# Recognizing an arginine- and proline-rich protein surface

Arginine offers a partner charge and hydrogen bonds, whereas proline offers a nonpolar ring and no backbone hydrogen-bond donor. The site studied here, on a nuclear transport factor 2 family protein from Actinomycetes, presented both, largely on loops. The problem was to complement this mixed chemistry with a helical minibinder of 68 residues.

Target sequence: MTGTPSTREIVETFTAARGRNDADSISALLAENVEWHPPYAVRPRPFVGRDRVVKALTGGTTGPILDVDSIKREILETVVDGDTGVVRQLMTATLHSGGEYRNEYCWVYHCADGQIVRLFEYGDSLATARAGFVPLRPGE

Starting binder: MEDEYIAVKELKELYNQDGSEEEKLNRLKKRVTKATAYNIHEQLHSMPPDELSDDFTDALYSAIMKVQ

In silico complex, binder last:
């Protein structure tokens, strides 16, 4: 990128870099003190800091459940208002258990100075729970 | 007897004993099981954020996911 990219450029480039699992490209678009907020039921506390967020986004949180090399991401929709970008994203992957994982995520990005300063993850919580990202009470 | 419940503070103490990073992770893996994972996760949701280091928190959530 040259100059200060638009919010749309930032969030779509970031999503593409995640699709390649390209840690260097991901890192370059994150602010030093970036916060990643997973869904509250998965984790009530954000990941804070560029290096920790890069590690978490490149397999640290998906690797226990998913074959990271099978992950595919497709932009379904991008909506921008000022420094806020929203990307609806289809993610598919192979579960370590051998089945298929499919989730239509909604990522909310806040940008400043050409970088992402905060990102919020939302998605299909039933798919997330059934995959094992959060333990369920027995009988649920 | 205690396989279904273990306090997160006890897990924190085990993790913080002297040892390599791999030894610390193994201490968690011995206590995080399918029987304990749900309750550990519930405890994590109620704990103040400043009581847990980033390294311990990440290791514990990973251990929970690995037994699913």
């Amino acid at each position: 990128m040259t100059g200060t990219p638009s919010t749309r450029e930032i969030v779509e480039t970031f999503t593409a870099a995640r699709g390649r699992n390209d840690a260097d490209s991901i890192s370059a678009l994150l602010a030093e003190n970036v916060e990643w907020h997973p869904p509250y039921a998965v984790r009530p506390r954000p990941f804070v800091g560029r290096d920790r967020v890069v590690k978490a986004l490149t397999g640290g949180t998906t690797g226990p459940i998913l074959d990271v090399d099978s992950i595919k991401r497709e932009i379904l929709e991008t909506v921008v208002d000022g420094d806020t970008g929203v990307v609806r994203q289809l993610m598919t992957a192979t579960l370590h258990s051998g089945g298929e994982y499919r989730n239509e995520y909604c990522w909310v990005y806040h940008c400043a100075d050409g970088q992402i300063v905060r990102l919020f993850e939302y998605g299909d919580s039933l798919a997330t729970a059934r995959a094992g990202f959060v333990p369920l009470r027995p009988g649920e | 007897m205690e396989d279904e419940y273990i306090a997160v503070k006890e897990l924190k103490e085990l993790y913080n004993q002297d040892g390599s990073e791999e030894e610390k992770l193994n201490r968690l893996k011995k206590r995080v099981t399918k029987a304990t994972a749900y309750n550990i996760h519930e405890q994590l949701h109620s704990m103040p954020p400043d009581e847990l280091s980033d390294d311990f928190t990440d290791a514990l959530y990973s251990a929970i996911m690995k037994v699913q």

All structures and binding outcomes below came from a model, and none was measured. Each variant was made from, and compared with, the best design so far. Substitutions always refer to the binder, and target residues are identified as such.

## Variant 1

The substitution p.Ala37Glu, in helix 3, was computed to be strongly unfavorable. Alanine had only grazed target Pro135, and glutamate lay more fully against it. Placing a carboxylate beside a nonpolar ring may have been costly, and binder His45 also lost a hydrogen bond.

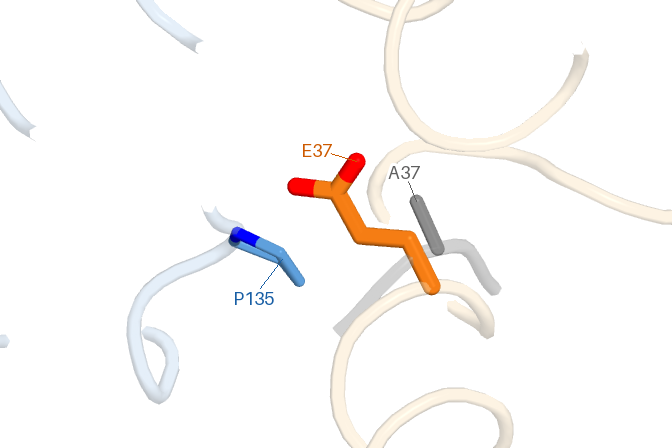
The p.Ala37Glu substitution beside target Pro135, with the old side chain gray, the new one orange and target residues blue. Throughout, dashed lines are the polar contacts of just the one model drawn; the text counts only contacts that most of the models share.

## Variant 2

Together, p.Tyr38Asp, p.Leu44Ile, p.Leu52Met and p.Asp58Lys underperformed badly in silico. No reliable complex emerged. The variant removed the tyrosine covering target Pro135 to Arg137 and reversed a charge paired with target Arg43 and Arg52, either of which might have mattered.

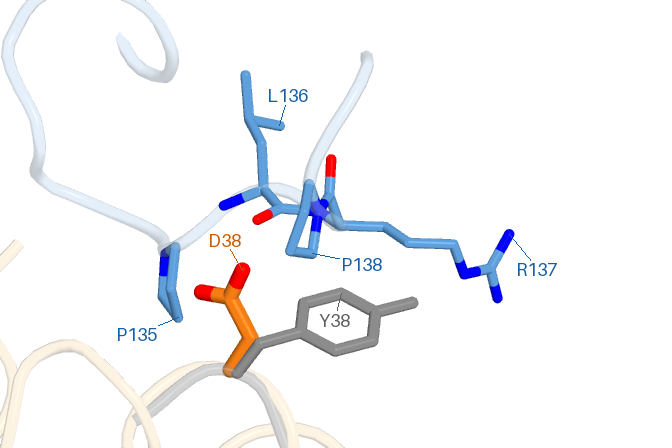
The p.Tyr38Asp substitution, overlaid on the earlier design's pose, with target Pro135 to Pro138.

## Variant 3

With p.Gln68Leu at the C-terminus, predicted binding was greatly reduced. Leucine kept glutamine's contacts with target Gly132 and Pro135 and added Val134, while binder Pro49 slipped from target Arg45. These small changes did not explain so large a loss.

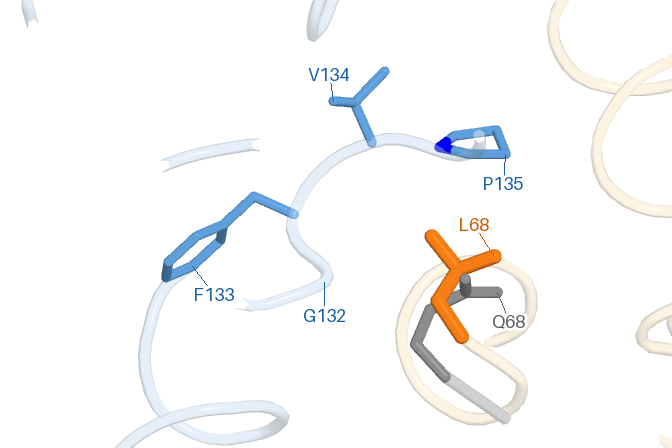
The p.Gln68Leu substitution beside target Gly132 to Pro135.

## Variant 4

The variant carrying p.Asp58Ala, in helix 4, was expected to be a weaker binder. Aspartate had formed salt bridges with target Arg43 and Arg52, whereas alanine made no lasting contact. The missing charge pairing was the likely cause.

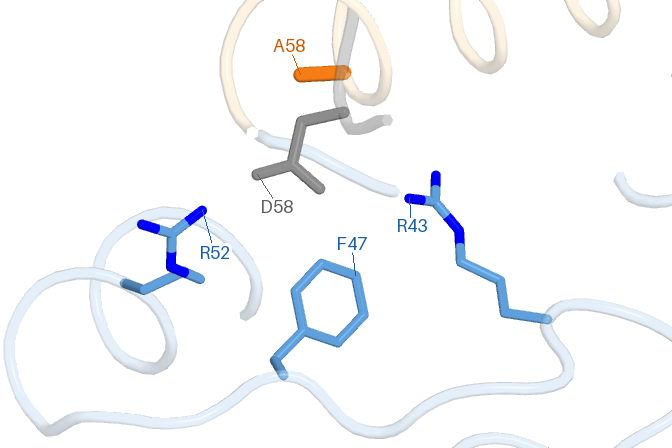
The p.Asp58Ala substitution with target Arg43, Phe47 and Arg52.

## Variant 5

Combining p.Tyr38Phe, p.Leu44Asp, p.Leu52Glu and p.Ile64Thr gave a design far inferior by the score. The model could not place it with confidence. Tyr38 had hydrogen-bonded to target Arg137 and Ile64 had rested against target Pro135; losing the hydroxyl, shrinking the isoleucine or charging the leucine positions could each have contributed.

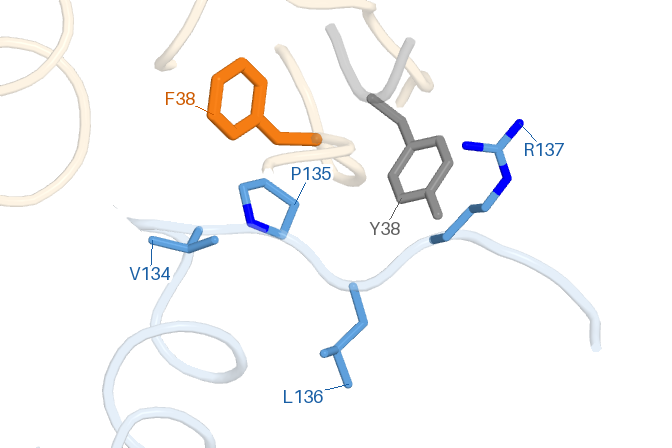
The p.Tyr38Phe substitution beside target Val134 to Arg137.

## Variant 6

Predicted binding fell steeply with p.Tyr38Asp, p.Tyr61His, p.Lys66Gly and p.Gln68Asn, and the binding geometry became uncertain. All the replacements were smaller than the originals, which had touched target Arg137, Arg43, Pro64 and Pro135, respectively. Their effects could not be separated.

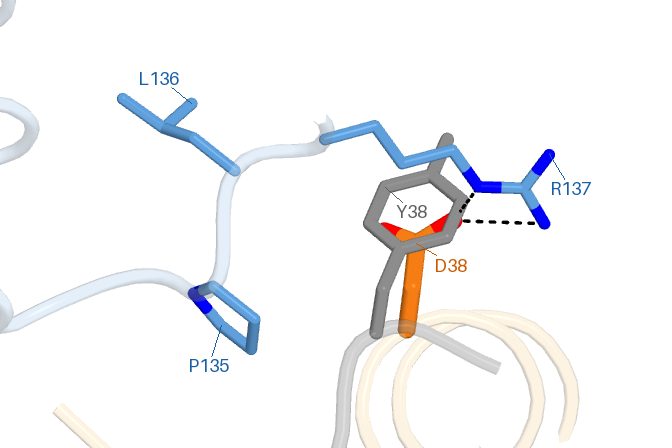
The p.Tyr38Asp substitution with target Pro135, Leu136 and Arg137.

## Variant 7

The substitution p.Lys66Tyr, in helix 4, was computed to be favorable and was carried forward. Both side chains lay against target Pro64, but an aromatic face plausibly suited the proline ring better than a flexible, charged chain did. The gain came despite binder His45 losing its hydrogen bond to target Ala41.

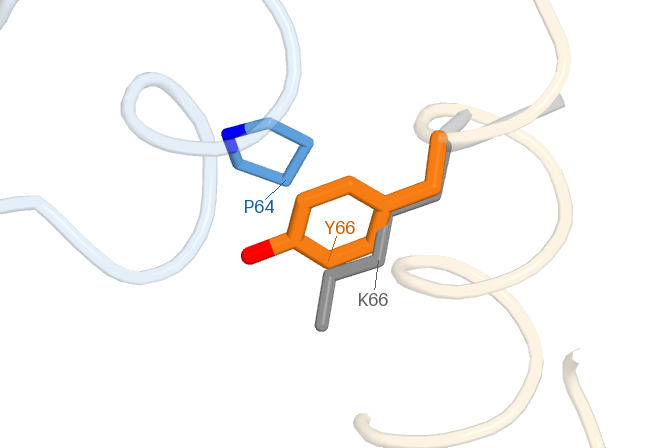
The p.Lys66Tyr substitution beside target Pro64.

## Variant 8

A variant with p.Tyr38Ile, p.Leu52Phe, p.Asp54Ser and p.Gln68Glu was expected to be a much weaker binder. Ile38 lost the hydrogen bond to target Arg137 and contact with Pro138, Ser54 lacked the salt bridge to target Arg52, and Glu68 left target Pro135. A new salt bridge from binder Asp3 to target Arg137 apparently failed to compensate.

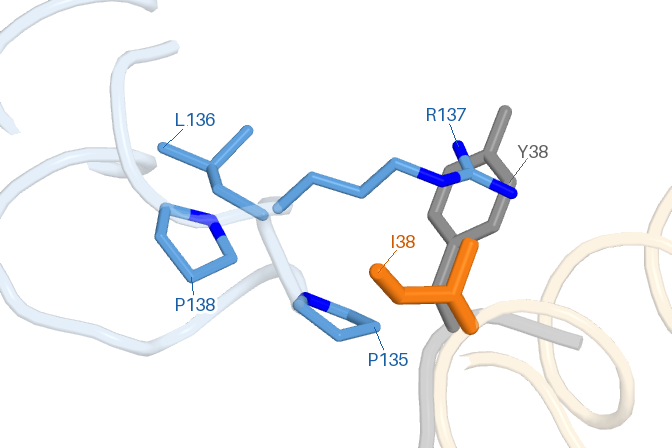
The p.Tyr38Ile substitution beside target Pro135 to Pro138.

## Variant 9

With p.Tyr66Trp, the binder underperformed in silico. Tryptophan retained contact with target Pro64 and reached Gly63 as well, while binder Pro49 lost touch with target Arg45. The larger ring may have fitted less comfortably than tyrosine, although the contacts did not establish this.

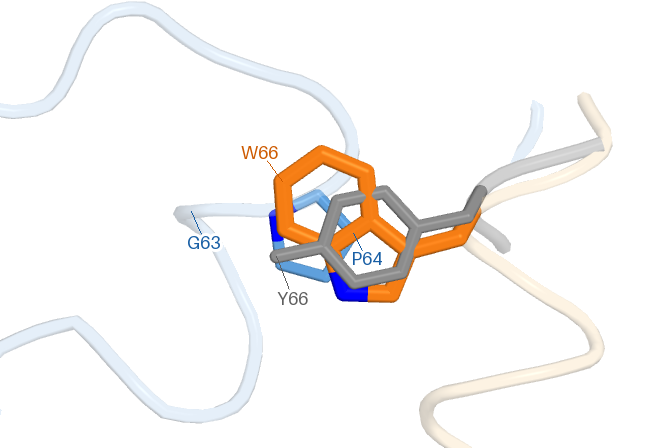
The p.Tyr66Trp substitution with target Gly63 and Pro64.

## Variant 10

Predicted binding was improved by p.Thr57Glu, in helix 4, and this variant became the best design so far. Threonine had merely brushed target Arg43, whereas glutamate formed salt bridges with target Arg45 and Arg52. Its length and charge probably extended the acidic patch of binder Asp54 and Asp58.

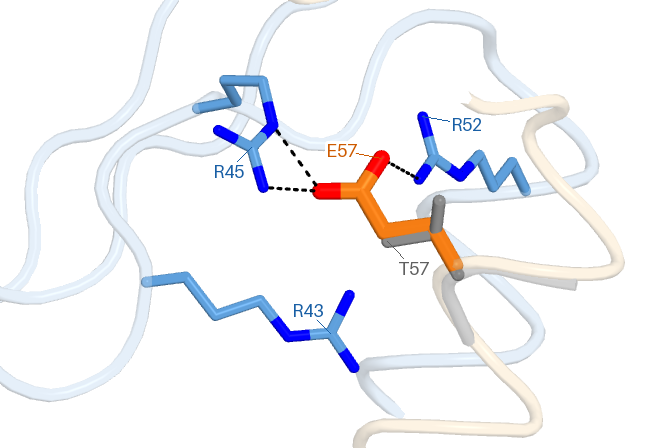
The p.Thr57Glu substitution with target Arg43, Arg45 and Arg52.

## Variant 11

The substitution p.His41Ile, in helix 3, was markedly inferior by the score. Isoleucine preserved contact with target Pro135 but could not reproduce histidine's hydrogen bond to the backbone of target Val42. Binder His45 also disengaged from target Tyr40, suggesting that the histidines seated this loop together.

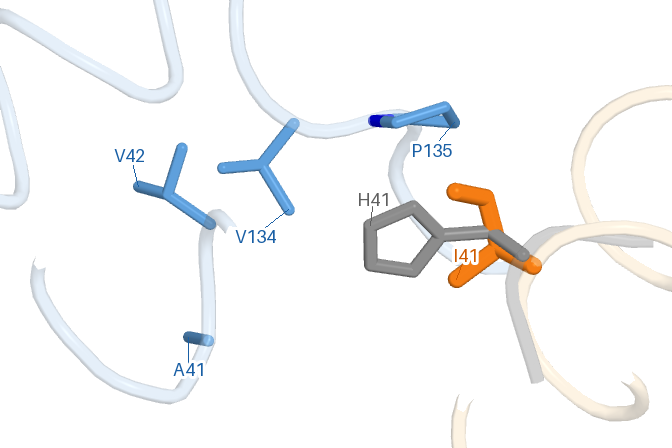
The p.His41Ile substitution with target Ala41, Val42, Val134 and Pro135.

## Variant 12

Charge reversal by p.Asp58Arg was computed to be highly unfavorable. The salt bridges to target Arg43 and Arg52 disappeared, along with contact to Phe47, although binder Glu57 picked up target Arg43. Repulsion among arginines would explain a steeper penalty than alanine had incurred.

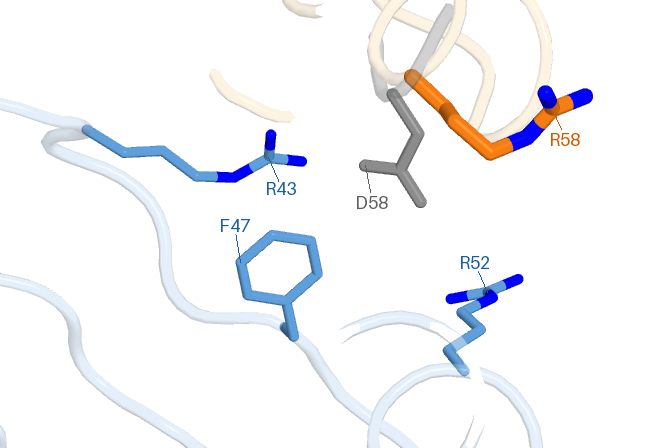
The p.Asp58Arg substitution with target Arg43, Phe47 and Arg52.

## Variant 13

Jointly, p.His41Leu, p.His45Leu, p.Met47Trp and p.Tyr66Met sharply reduced predicted binding. The leucines kept nonpolar contacts but forfeited hydrogen bonds to the backbone of target Val42 and Tyr40. Trp47 lost a backbone hydrogen bond to target Arg45, while Met66 stayed against target Pro64. The pattern echoed p.His41Ile without isolating a cause.

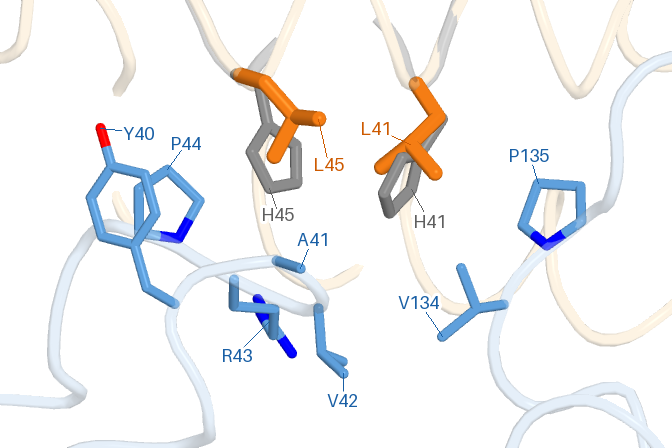
The p.His45Leu and p.His41Leu substitutions with target Tyr40 to Pro44, Val134 and Pro135.

## Variant 14

The combination of p.Ala37Thr, p.Asp58Lys, p.Met65Asn and p.Gln68Lys underperformed by a wide margin in silico. No dependable arrangement was found. It again made position 58 positive, and put a polar amide where methionine had met target Thr61, Pro64, Ile65 and Phe133; both were plausible liabilities.

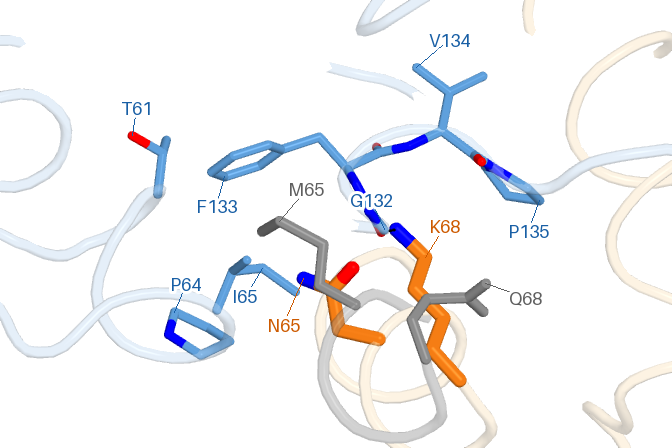
The p.Gln68Lys and p.Met65Asn substitutions with target Thr61, Pro64, Ile65 and Gly132 to Pro135.

## Variant 15

With p.Thr36Ser, p.Ser46Gln, p.Pro49Ala and p.Met65Leu, the design was superior by the score, and all were retained. Positions 36, 46 and 49 had little or no target contact before or after. Leu65 gave up target Thr61 but kept Pro64, Ile65 and Phe133, and binder His41 gained a hydrogen bond to the backbone of target Ala41. Leucine may have suited that nonpolar patch, but no substitution could be credited individually.

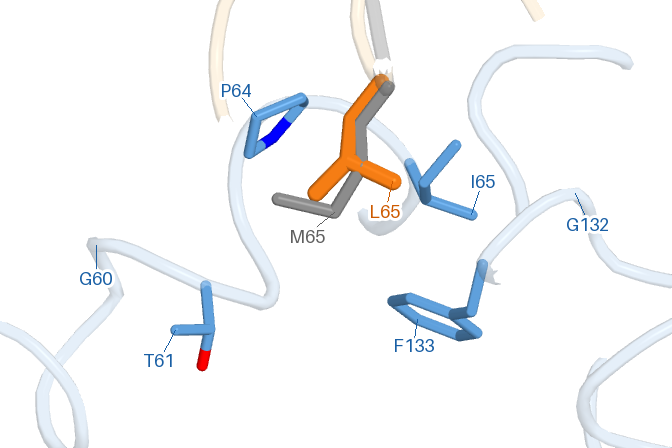
The p.Met65Leu substitution with target Thr61, Pro64, Ile65 and Phe133.

## Variant 16

Introducing p.Tyr38Glu, p.His45Phe, p.Glu57Arg and p.Asp58Tyr was computed to be severely unfavorable. The complex could not be modelled reliably. The variant removed acids paired with the target's arginines, the ring beside target Arg137 and the histidine bonded to target Tyr40 and Ala41, leaving several possible causes.

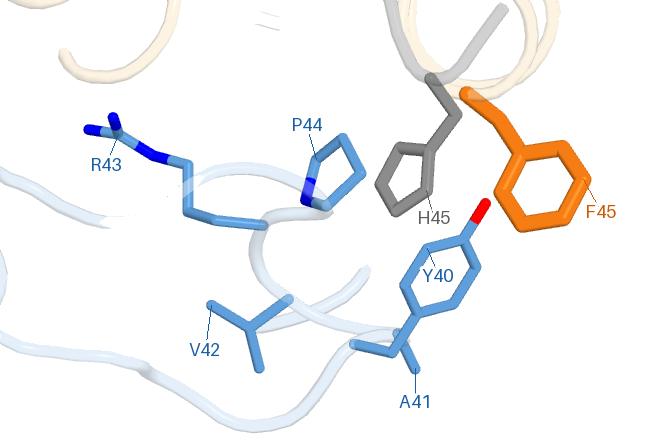
The p.His45Phe substitution, overlaid on the earlier design's pose, with target Tyr40 to Pro44.

## Variant 17

Predicted binding was essentially unchanged by p.Met47Phe, which was not adopted. This loop position lost its backbone hydrogen bond to target Arg45, and binder His45 lost its bond to target Ala41. Neither appeared essential here.

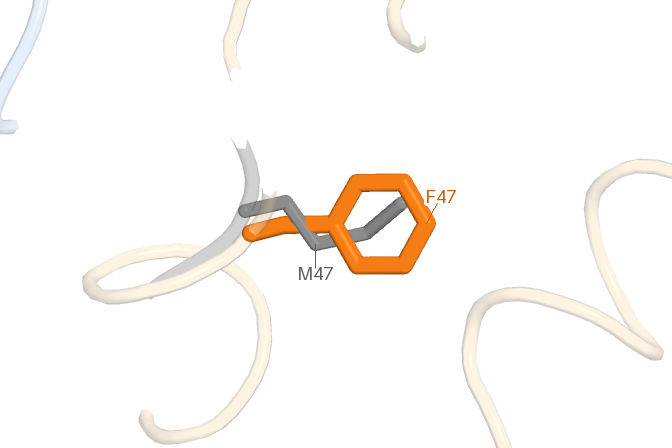
The p.Met47Phe substitution, with no target residue near enough to be drawn.

## Variant 18

The substitution p.Glu21Met, in helix 2, was computed to be roughly neutral and was not kept. Glutamate had paired with target Lys55, while methionine found no stable partner. That salt bridge seemingly contributed little, as is common for ion pairs exposed to water.

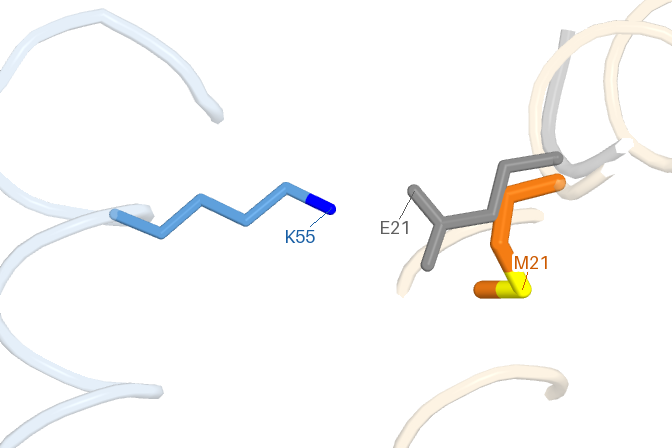
The p.Glu21Met substitution with target Lys55.

## Variant 19

With p.Ser62Tyr, in helix 4, the design was expected to be a weaker binder. Serine had skimmed target Gly60 and Pro64; tyrosine pressed against target Gly60 and Thr61, while binder His45 lost its bond to target Ala41. The added bulk may have disturbed the helix's seating.

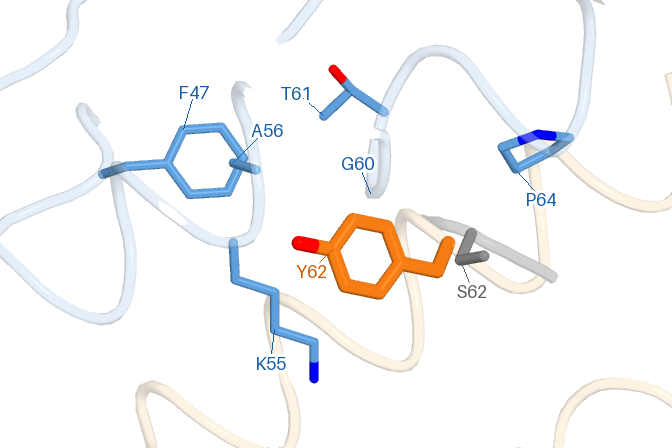
The p.Ser62Tyr substitution with target Gly60, Thr61 and Pro64.

## The resulting design

Variant 15 was the best overall, carrying p.Thr36Ser, p.Ser46Gln, p.Pro49Ala, p.Thr57Glu, p.Met65Leu and p.Lys66Tyr. It far outperformed the starting binder in silico, with a confidently modelled interface.

Final binder: MEDEYIAVKELKELYNQDGSEEEKLNRLKKRVTKASAYNIHEQLHQMPADELSDDFEDALYSAILYVQ

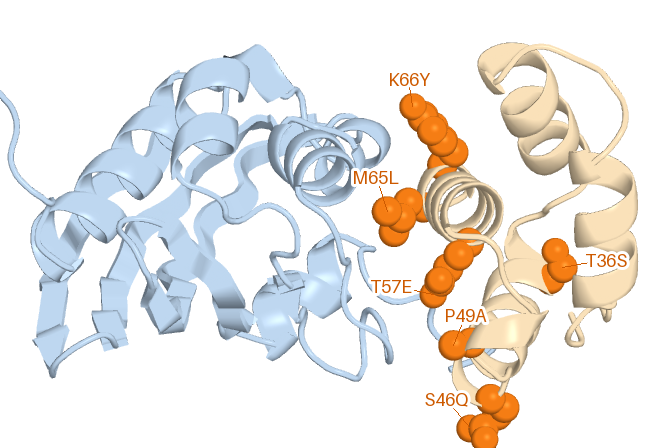
The final complex, with the target pale blue, the binder pale orange and side chains that differ from the start shown as orange spheres.

## What the target asked of a binder

The predictions favored acidic side chains at binder positions 54, 57 and 58, facing target Arg43, Arg45 and Arg52, with direct evidence for 57 and 58. In helix 3, they favored His41 and His45, which hydrogen-bonded to the target backbone from Tyr40 to Val42, and Tyr38 against target Leu136 to Pro138. Asp54, His45 and Tyr38 were only changed alongside other residues, so their roles were less certain.

On the nonpolar side, the preferred design placed Leu65 against target Pro64, Ile65 and Phe133, Tyr66 against target Pro64, and Ile64 and Gln68 against target Pro135. Binder positions 21 and 47 tolerated the replacements tried.

The predictions argued against removing or reversing the charge at 58, making 41 purely hydrophobic, and introducing glutamate at 37, tyrosine at 62, tryptophan at 66 or leucine at 68. They favored matched charge, backbone hydrogen bonding and appropriate size over simply touching more of the target.